# A nanobody against a mycobacterial ANTAR domain-containing protein

The surface covered by this nanobody was a largely helical patch on an ANTAR domain-containing protein from Mycobacteriaceae. Aliphatic side chains lay there among serines, arginines and glutamates, and a short loop completed the site.

Target sequence: MGGQVLRVSLSPTVTSLTESALADEILLLASISRLQALAGQHAIIAALMGRLGRDPAATLSFLERDLGLPSPQSVTEVRAEVFANRYYSDSA

Starting nanobody sequence: QLQLVESGGGLVQAGGSMRLSCAASRNIANDFVGWHRQAPGKQRELVAKIVLAITFYADSVKGRFTISRDNTKNTVYLQMNSLKVEDTAVYYCAASLEFNSYSYWGQGTQVTVSS

Predicted complex (target, then binder):
């Protein structure tokens, strides 16, 4: 019996698996949300730098190197790959 | 401007486990970080990548390898379990802010799986 709720009882394995699966799903969704927020910052700053006549390549370098902000396109690609893995794996 | 240093490679028996580390010279919490490998005479292939808590794996390693990160150490790990001889390769760490393109590469660490 020496079990924790994480590992022990007639349904503890099923309960622990369900909690772990839920936690993983929450972390995935939170990570996607954070990437979208960072990409939003990227887009806003890029637009402002463009209005100020700044060089687009220099702006991209600043966003990547100094601010660490992923592009909106990169986040779109992440979302597409995540959904493909979920849908295609289930369909196969 | 970003240096990546792989470590943890070596010789291991088939069925064994090994953990690779990729230490970065700056914070990479929001970077796309990937492990790639290249066996002799083969093209370099993606093994796994991570950004935040989002992970992706090549089909050949799903269920055996786990990518993870420790942002307090600017380090990304590749835990390799149930190793097979075909996992023998030089393993490279790479980073970028692009999903499918990498701007920075490490020098590689050799992993050899003996039967």
């Amino acid at each position: 019996m020496g079990g924790q709720v994480l590992r022990v009882s007639l349904s503890p394995t099923v309960t622990s698996l369900t909690e772990s699966a839920l936690a993983d799903e929450i972390l995935l969704l939170a990570s996607i949300s954070r990437l979208q927020a960072l990409a939003g910052q990227h887009a806003i700053i890029a637009a402002l730098m463009g209005r100020l006549g700044r060089d687009p390549a220099a702006t991209l370098s600043f966003l990547e190197r100094d601010l660490g902000l992923p592009s909106p396109q990169s986040v779109t690609e992440v979302r597409a790959e995540v959904f493909a893995n979920r849908y295609y794996s289930d369909s196969a | 401007q970003l240096q990546l240093v792989e470590s943890g490679g070596g010789l291991v028996q088939a069925g064994g486990s090994m953990r690779l580390s990729c230490a970065a010279s700056r914070n990479i919490a929001n970077d796309f970080v990937g492990w790639h490998r290249q066996a002799p005479g083969k093209q370099r292939e993606l093994v796994a990548k991570i950004v935040l808590a989002i992970t992706f794996y090549a089909d050949s390693v799903k269920g055996r390898f786990t990518i993870s990160r420790d942002n307090t150490k600017n380090t990304v790990y590749l835990q390799m379990n149930s190793l097979k001889v075909e996992d023998t390769a030089v393993y490279y760490c790479a980073a970028s802010l692009e999903f499918n393109s990498y701007s920075y590469w490490g020098q590689g660490t050799q992993v050899t799986v003996s039967s």

Residues are numbered sequentially along each chain, with no antibody numbering scheme. At the outset, the binder's CDR2 lay across the target helix running through L27 to L35 and reached target V78, E81 and V82. CDR1 touched target L38, S74 and V78, while CDR3 met target E64, loop residue G68 and the helix from S74 to E81.

No experiment stands behind these structures or binding outcomes; all are computed predictions. Each variant was made from the working design, the best obtained up to that point, and compared with it.

## 1. E98T

Applied to this binder, E98T was predicted to be neutral for binding. The CDR3 glutamate had hydrogen-bonded to target S74 while sitting near the like charge of target E64, and threonine only grazed both. Relief of the repulsion may have offset the lost hydrogen bond. The mutation was not kept.

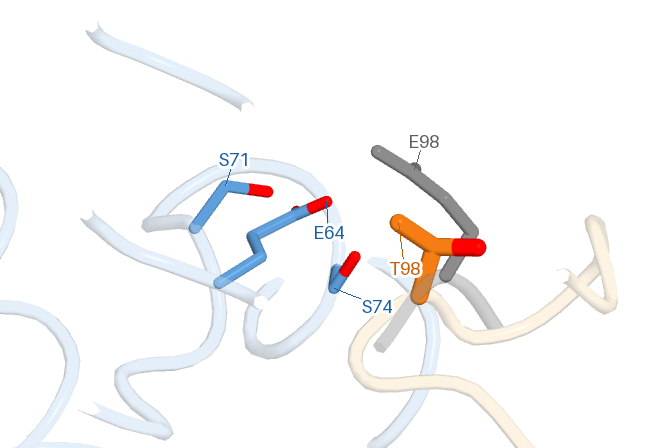
E98T beside target E64, S71 and S74, with the old side chain in gray, the new one in orange and target residues in blue. Each close-up shows one of several predicted models, with close polar atoms joined by dashes; a bond that most other predictions lack is treated as absent in the text.

## 2. L52N

The L52N variant's predicted affinity fell sharply. In CDR2, leucine had rested against target S31, R34 and L35, whereas with asparagine the binder could not be placed reliably. A polar amide is costly to strip of water and probably made a poor partner for target L35 and the aliphatic stem of R34. Leucine stayed.

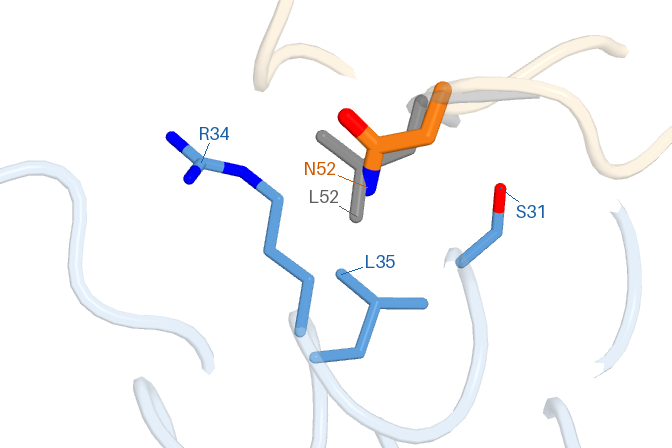
L52N with target S31, R34 and L35.

## 3. F56E and F99V

Together, F56E and F99V were predicted to make the binder inferior to the working design. In CDR2, F56 had lain against target E81 and V82; glutamate gained a hydrogen bond to target N85 but brought a like charge close to E81. In CDR3, valine preserved the backbone hydrogen bond to target S74 and the contacts with S74, E77 and V78, but no longer reached E81. Repulsion was a plausible cause, although the mutations were not separated. Neither was kept.

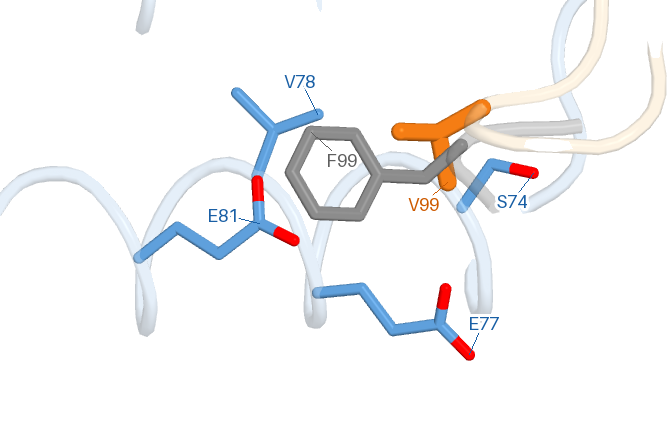
F99V with target S74, E77, V78 and E81.

## 4. N30T

Against the target, the N30T variant was computed to perform on par with the working design. Asparagine and threonine both leaned on target L38 from CDR1, suggesting that either small polar side chain could supply this contact. The working design was unchanged.

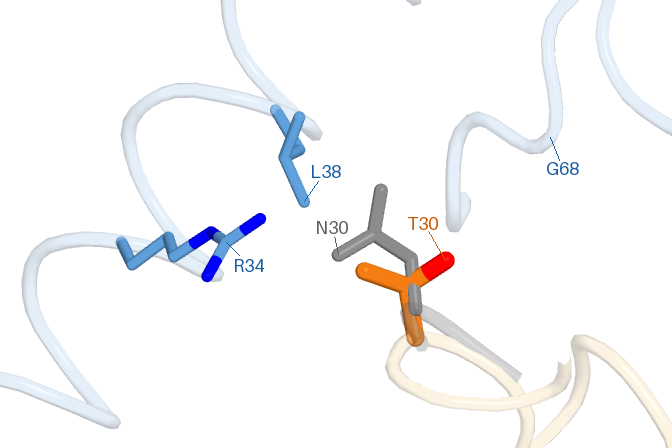
N30T with target R34, L38 and G68.

## 5. L97K

The model suggested that L97K left affinity about where it was. Lysine met target E64 and G68 as the CDR3 leucine had, with no salt bridge despite the neighboring acid. Its methylene chain probably stood in for leucine while its charge added little. It was not adopted.

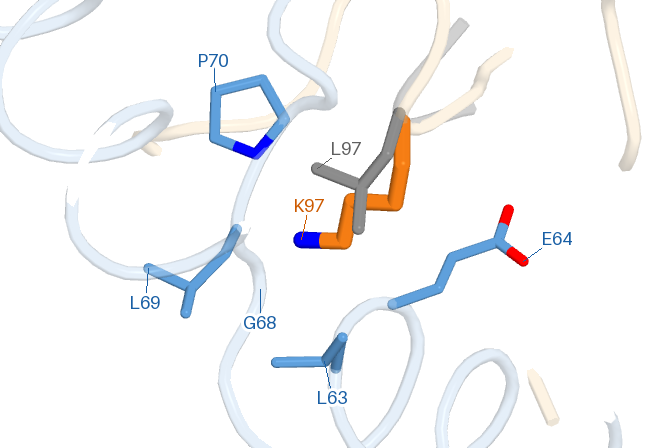
L97K with target L63, E64, G68, L69 and P70.

## 6. F56K

F56K was predicted to be detrimental to binding. The phenyl ring had covered target E81 and V82, and the lysine variant gave no dependable binding geometry. A charge complementary to target E81 was apparently no substitute for a broad nonpolar surface at this CDR2 position. Phenylalanine was retained.

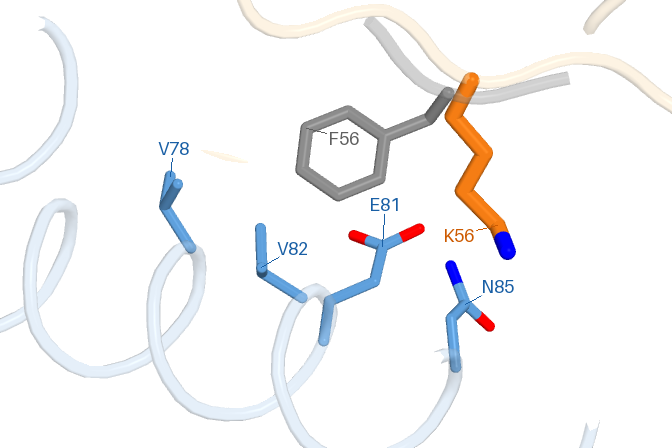
F56K with target V78, E81, V82 and N85.

## 7. E98S and F99V

With E98S and F99V, predicted affinity decreased. Serine only brushed target E64 and S74, giving up the glutamate's hydrogen bond to S74. Valine still touched target S74, E77 and V78, but lacked both the E81 contact and, this time, the backbone hydrogen bond to S74. Loosening adjacent CDR3 attachments to the same serine may have been costly, though neither mutation could be blamed alone. Both were discarded.

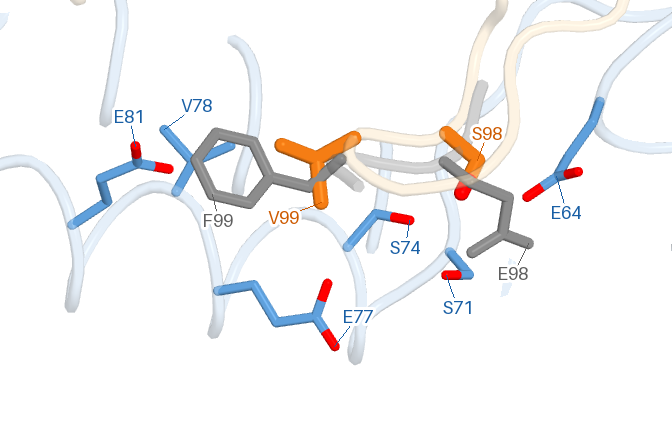
E98S and F99V with target E64, S74, E77, V78 and E81.

## 8. F99P and Y102W

F99P with Y102W was expected to make the binder superior to the working design. Proline kept the contacts with target S74, E77 and V78, but lost the E81 contact and the backbone hydrogen bond to S74. Binder position 102, also in CDR3, had no persistent target contact before or after. Elsewhere, binder N100 gained a hydrogen bond to target E81, and binder I54 lost touch with target V78.

Proline restricts the backbone and may have set the loop in a shape that presented N100, but an indirect effect of tryptophan could not be excluded. Both mutations entered the working design.

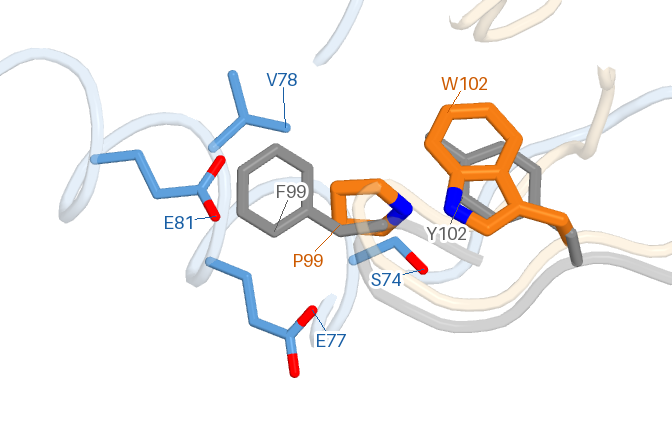
F99P and Y102W with target S74, E77, V78 and E81.

## 9. I54R and E98D

The variant carrying I54R and E98D performed far worse than the working design in the prediction. Binder I54 had nestled against target L28, S31 and I32, and binder E98 had sat near target E64; afterward, no trustworthy complex emerged. Forcing a large charged group into a mostly aliphatic site seemed the likelier cause, since aspartate preserved the existing charge, but the effects were not isolated. Neither was carried forward.

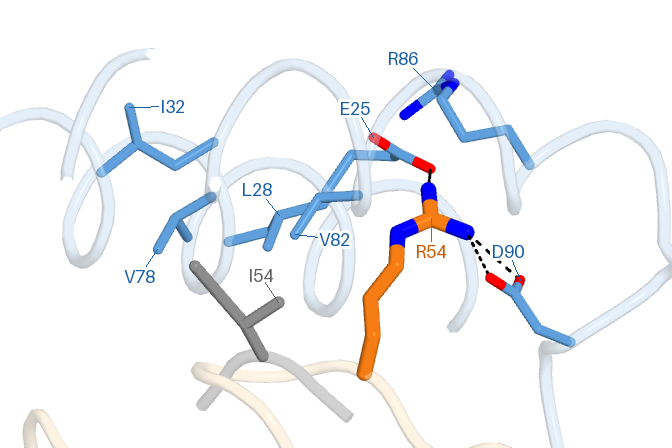
I54R amid target residues including L28, I32, V78 and V82.

## 10. F56L

The model suggested that F56L left affinity lower than before. Leucine maintained the contacts with target E81 and V82 and added one with N85, so the contacts alone did not explain the decline. A flat aromatic ring may have fitted this helical face better than a branched side chain. F56 remained in the binder.

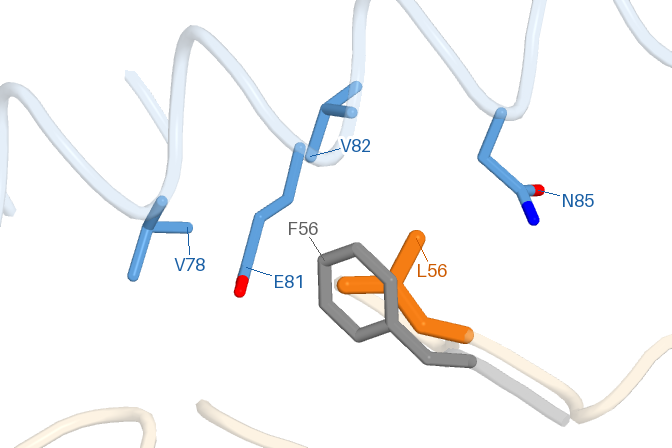
F56L with target V78, E81, V82 and N85.

## 11. F56Y and N100H

Applied together, F56Y and N100H were predicted to be severely detrimental to binding. Both original residues had engaged target E81, F56 through close contact that extended to V82 and N100 through a hydrogen bond. The variant's position on the target was uncertain. The added hydroxyl, the bulkier imidazole or both may have disturbed the arrangement around that glutamate. The pair was dropped.

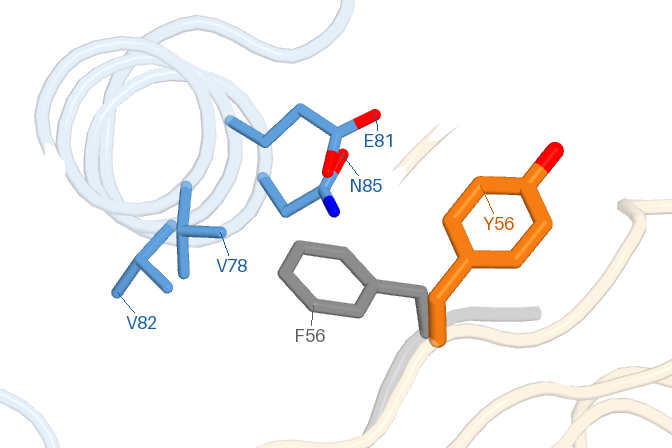
F56Y with target V78, E81, V82 and N85.

## 12. L97M

The L97M variant's computed affinity increased. Methionine preserved leucine's contacts with target E64 and G68 and reached P70 in the target loop, while binder Y104 gained a hydrogen bond to target R65. The flexible nonpolar chain may have let CDR3 settle more closely against the loop and adjoining helix. L97M joined the working design.

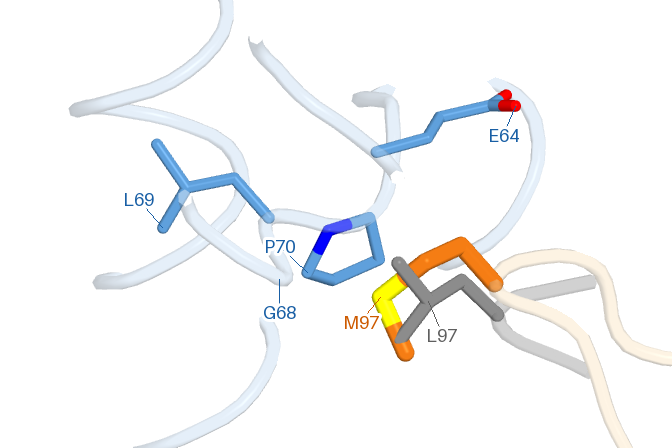
L97M with target E64, G68, L69 and P70.

## 13. I54D

In predicted binding, I54D made the binder far inferior to the working design. Isoleucine had sat against target L28, S31 and I32. Aspartate instead formed a hydrogen bond with target N85 and a salt bridge with R86, and the binder shifted. Binder L52 gained target L28 but lost R34, binder V51 left target L35, and the backbone hydrogen bond from binder A53 to target S31 disappeared. The new polar bonds apparently could not repay the unseating of CDR2, and isoleucine stayed.

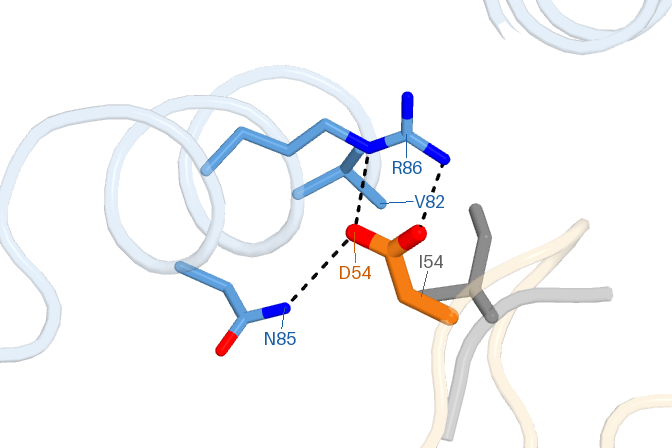
I54D with target V82, N85 and R86, the old binder superimposed on the new pose.

## 14. K49L

Against the target, the K49L variant was computed to perform much worse than the working design. This CDR2 lysine had by then formed a salt bridge with target E81, and with leucine no convincing bound arrangement was found. A hydrocarbon side chain cannot pair with a carboxylate, so the result pointed to the ion pair as an anchor. Lysine was retained.

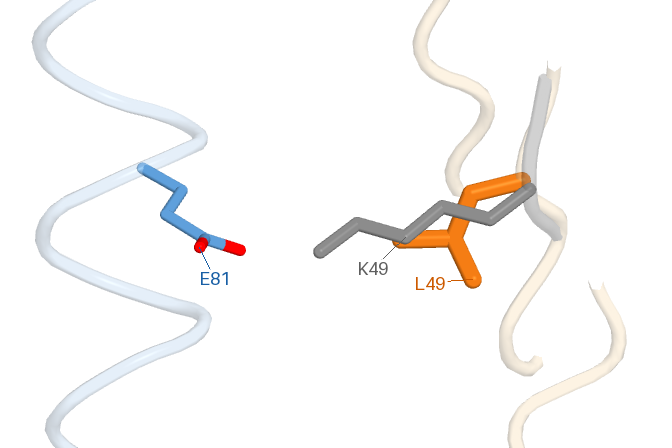
K49L with target E81, the variant superimposed on the earlier design's pose.

## 15. N30T

The model suggested that N30T, made in the updated working design, left affinity essentially unchanged. Threonine kept the contact with target L38 and now also hydrogen-bonded to the backbone of target G68. That bond may merely have replaced one to water, for little net gain. The mutation was not taken up.

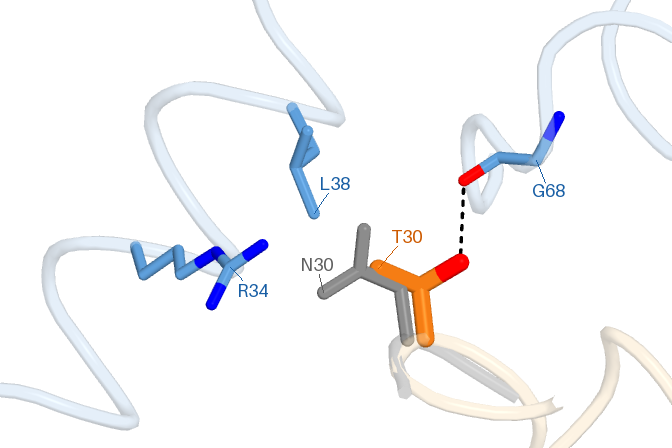
N30T with target R34, L38 and G68.

## 16. N100E

N100E was predicted to be strongly detrimental to binding. The CDR3 asparagine had hydrogen-bonded to target E77 and E81, whereas glutamate set a negative charge beside E81. Binder P99 lost its contact with target V78 and binder Y104 its bond to target R65, although binder I54 regained V78. Exchanging a hydrogen-bond donor for a repelling carboxylate probably disturbed much of the loop. Asparagine stayed.

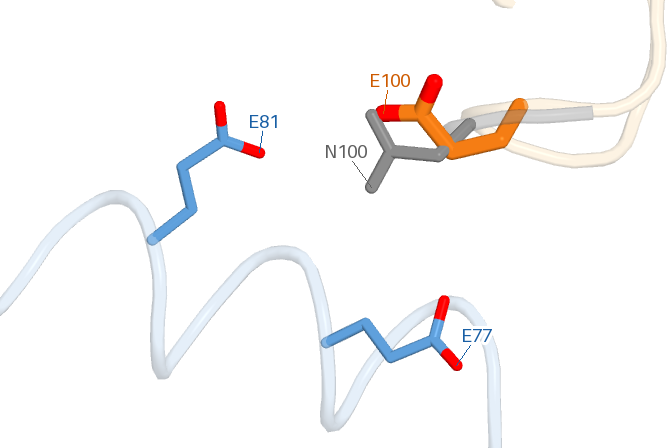
N100E with target E77 and E81.

## 17. E98R

The E98R variant's modelled affinity increased. Where glutamate had faced target E64 with a like charge, arginine lay along it and formed a salt bridge. Since threonine had been neutral in the starting design, the gain probably came from creating an attraction with a long side chain, beyond simply removing repulsion. E98R was carried forward.

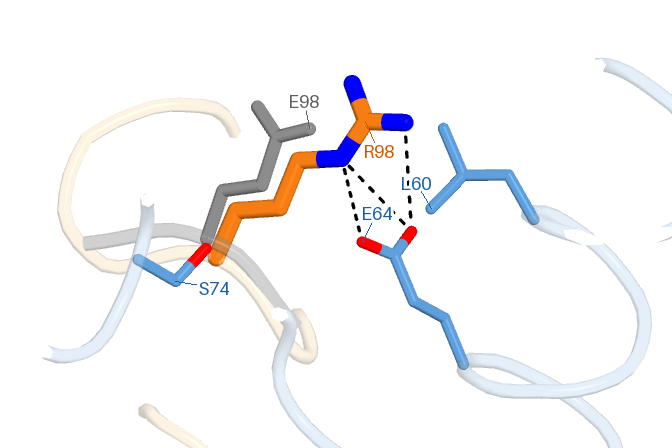
E98R with target L60, E64 and S74.

## 18. K49Y

K49Y was expected to leave the binder greatly inferior to the working design. Tyrosine forfeited the salt bridge to target E81 and only skimmed V78 and E81. Binder N100 also lost its hydrogen bond to target E81 and binder P99 its contact with target E77, while binder I54 picked up target V78. As with leucine, the missing positive charge was the likely cause, here with effects extending into CDR3. Lysine was kept.

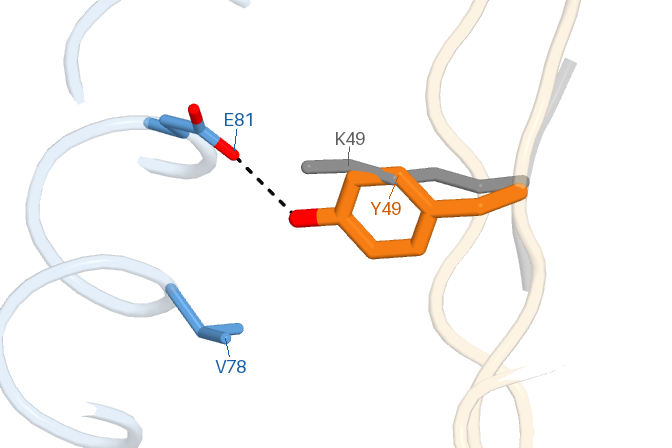
K49Y with target V78 and E81.

## 19. M97I

The M97I variant was predicted to perform on par with the working design. Both side chains met target E64 and G68; methionine at this stage also touched target L69, whereas isoleucine touched P70. Reaching further along the target loop may therefore have mattered more than the sulfur or an unbranched chain. Methionine remained.

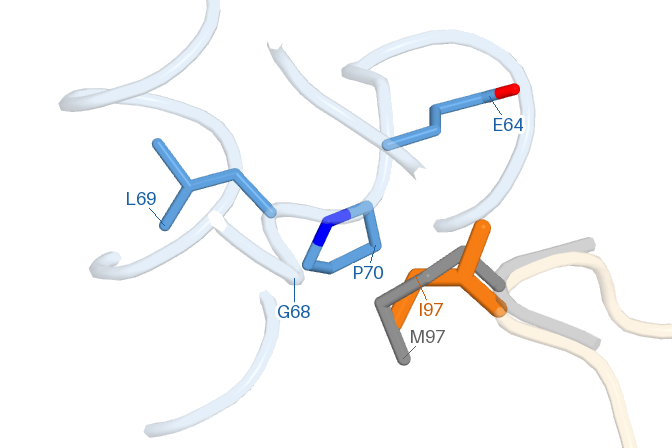
M97I with target E64, G68, L69 and P70.

## The resulting design and the target's preferences

The best design carried L97M, E98R, F99P and Y102W, all in CDR3. It was predicted to bind far better than the starting nanobody, and its interface was modelled with confidence.

Final sequence: QLQLVESGGGLVQAGGSMRLSCAASRNIANDFVGWHRQAPGKQRELVAKIVLAITFYADSVKGRFTISRDNTKNTVYLQMNSLKVEDTAVYYCAASMRPNSWSYWGQGTQVTVSS

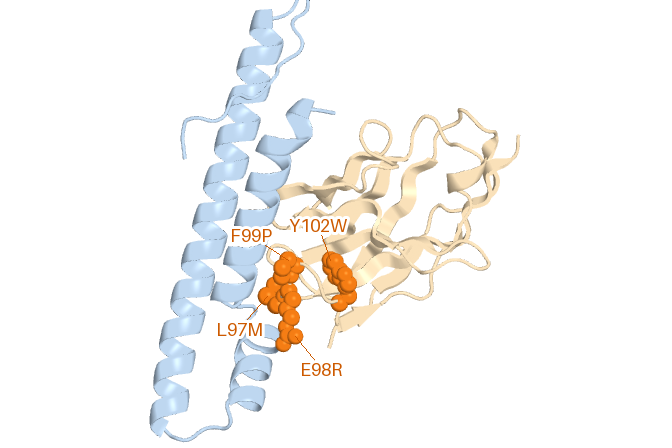
The whole final complex, with the target in pale blue, the binder in pale orange and the side chains that differ from the start as orange spheres.

The predictions favored a nonpolar CDR2 against the target helix bearing L28, S31 and L35, with aliphatic side chains at binder positions 52 and 54. Around target E81 they favored a combination of binder residues: lysine at 49 for a salt bridge, asparagine at 100 as a hydrogen-bond donor, and phenylalanine at 56 to cover the helix as far as target V82.

Near target E64 and its neighboring loop, the preferred binder residues were arginine at 98 and methionine or isoleucine at 97. Binder P99 and W102 were favored as a pair, their separate contributions unknown, while position 30 accepted asparagine or threonine alike.

The predictions argued against asparagine at binder position 52, charge at 54 or 56, loss of the ring at 56, an uncharged residue at 49, and a carboxylate facing target E81. Added contacts did not guarantee a predicted gain; the favored designs kept CDR2 seated while matching CDR3 to the target's glutamates and loop.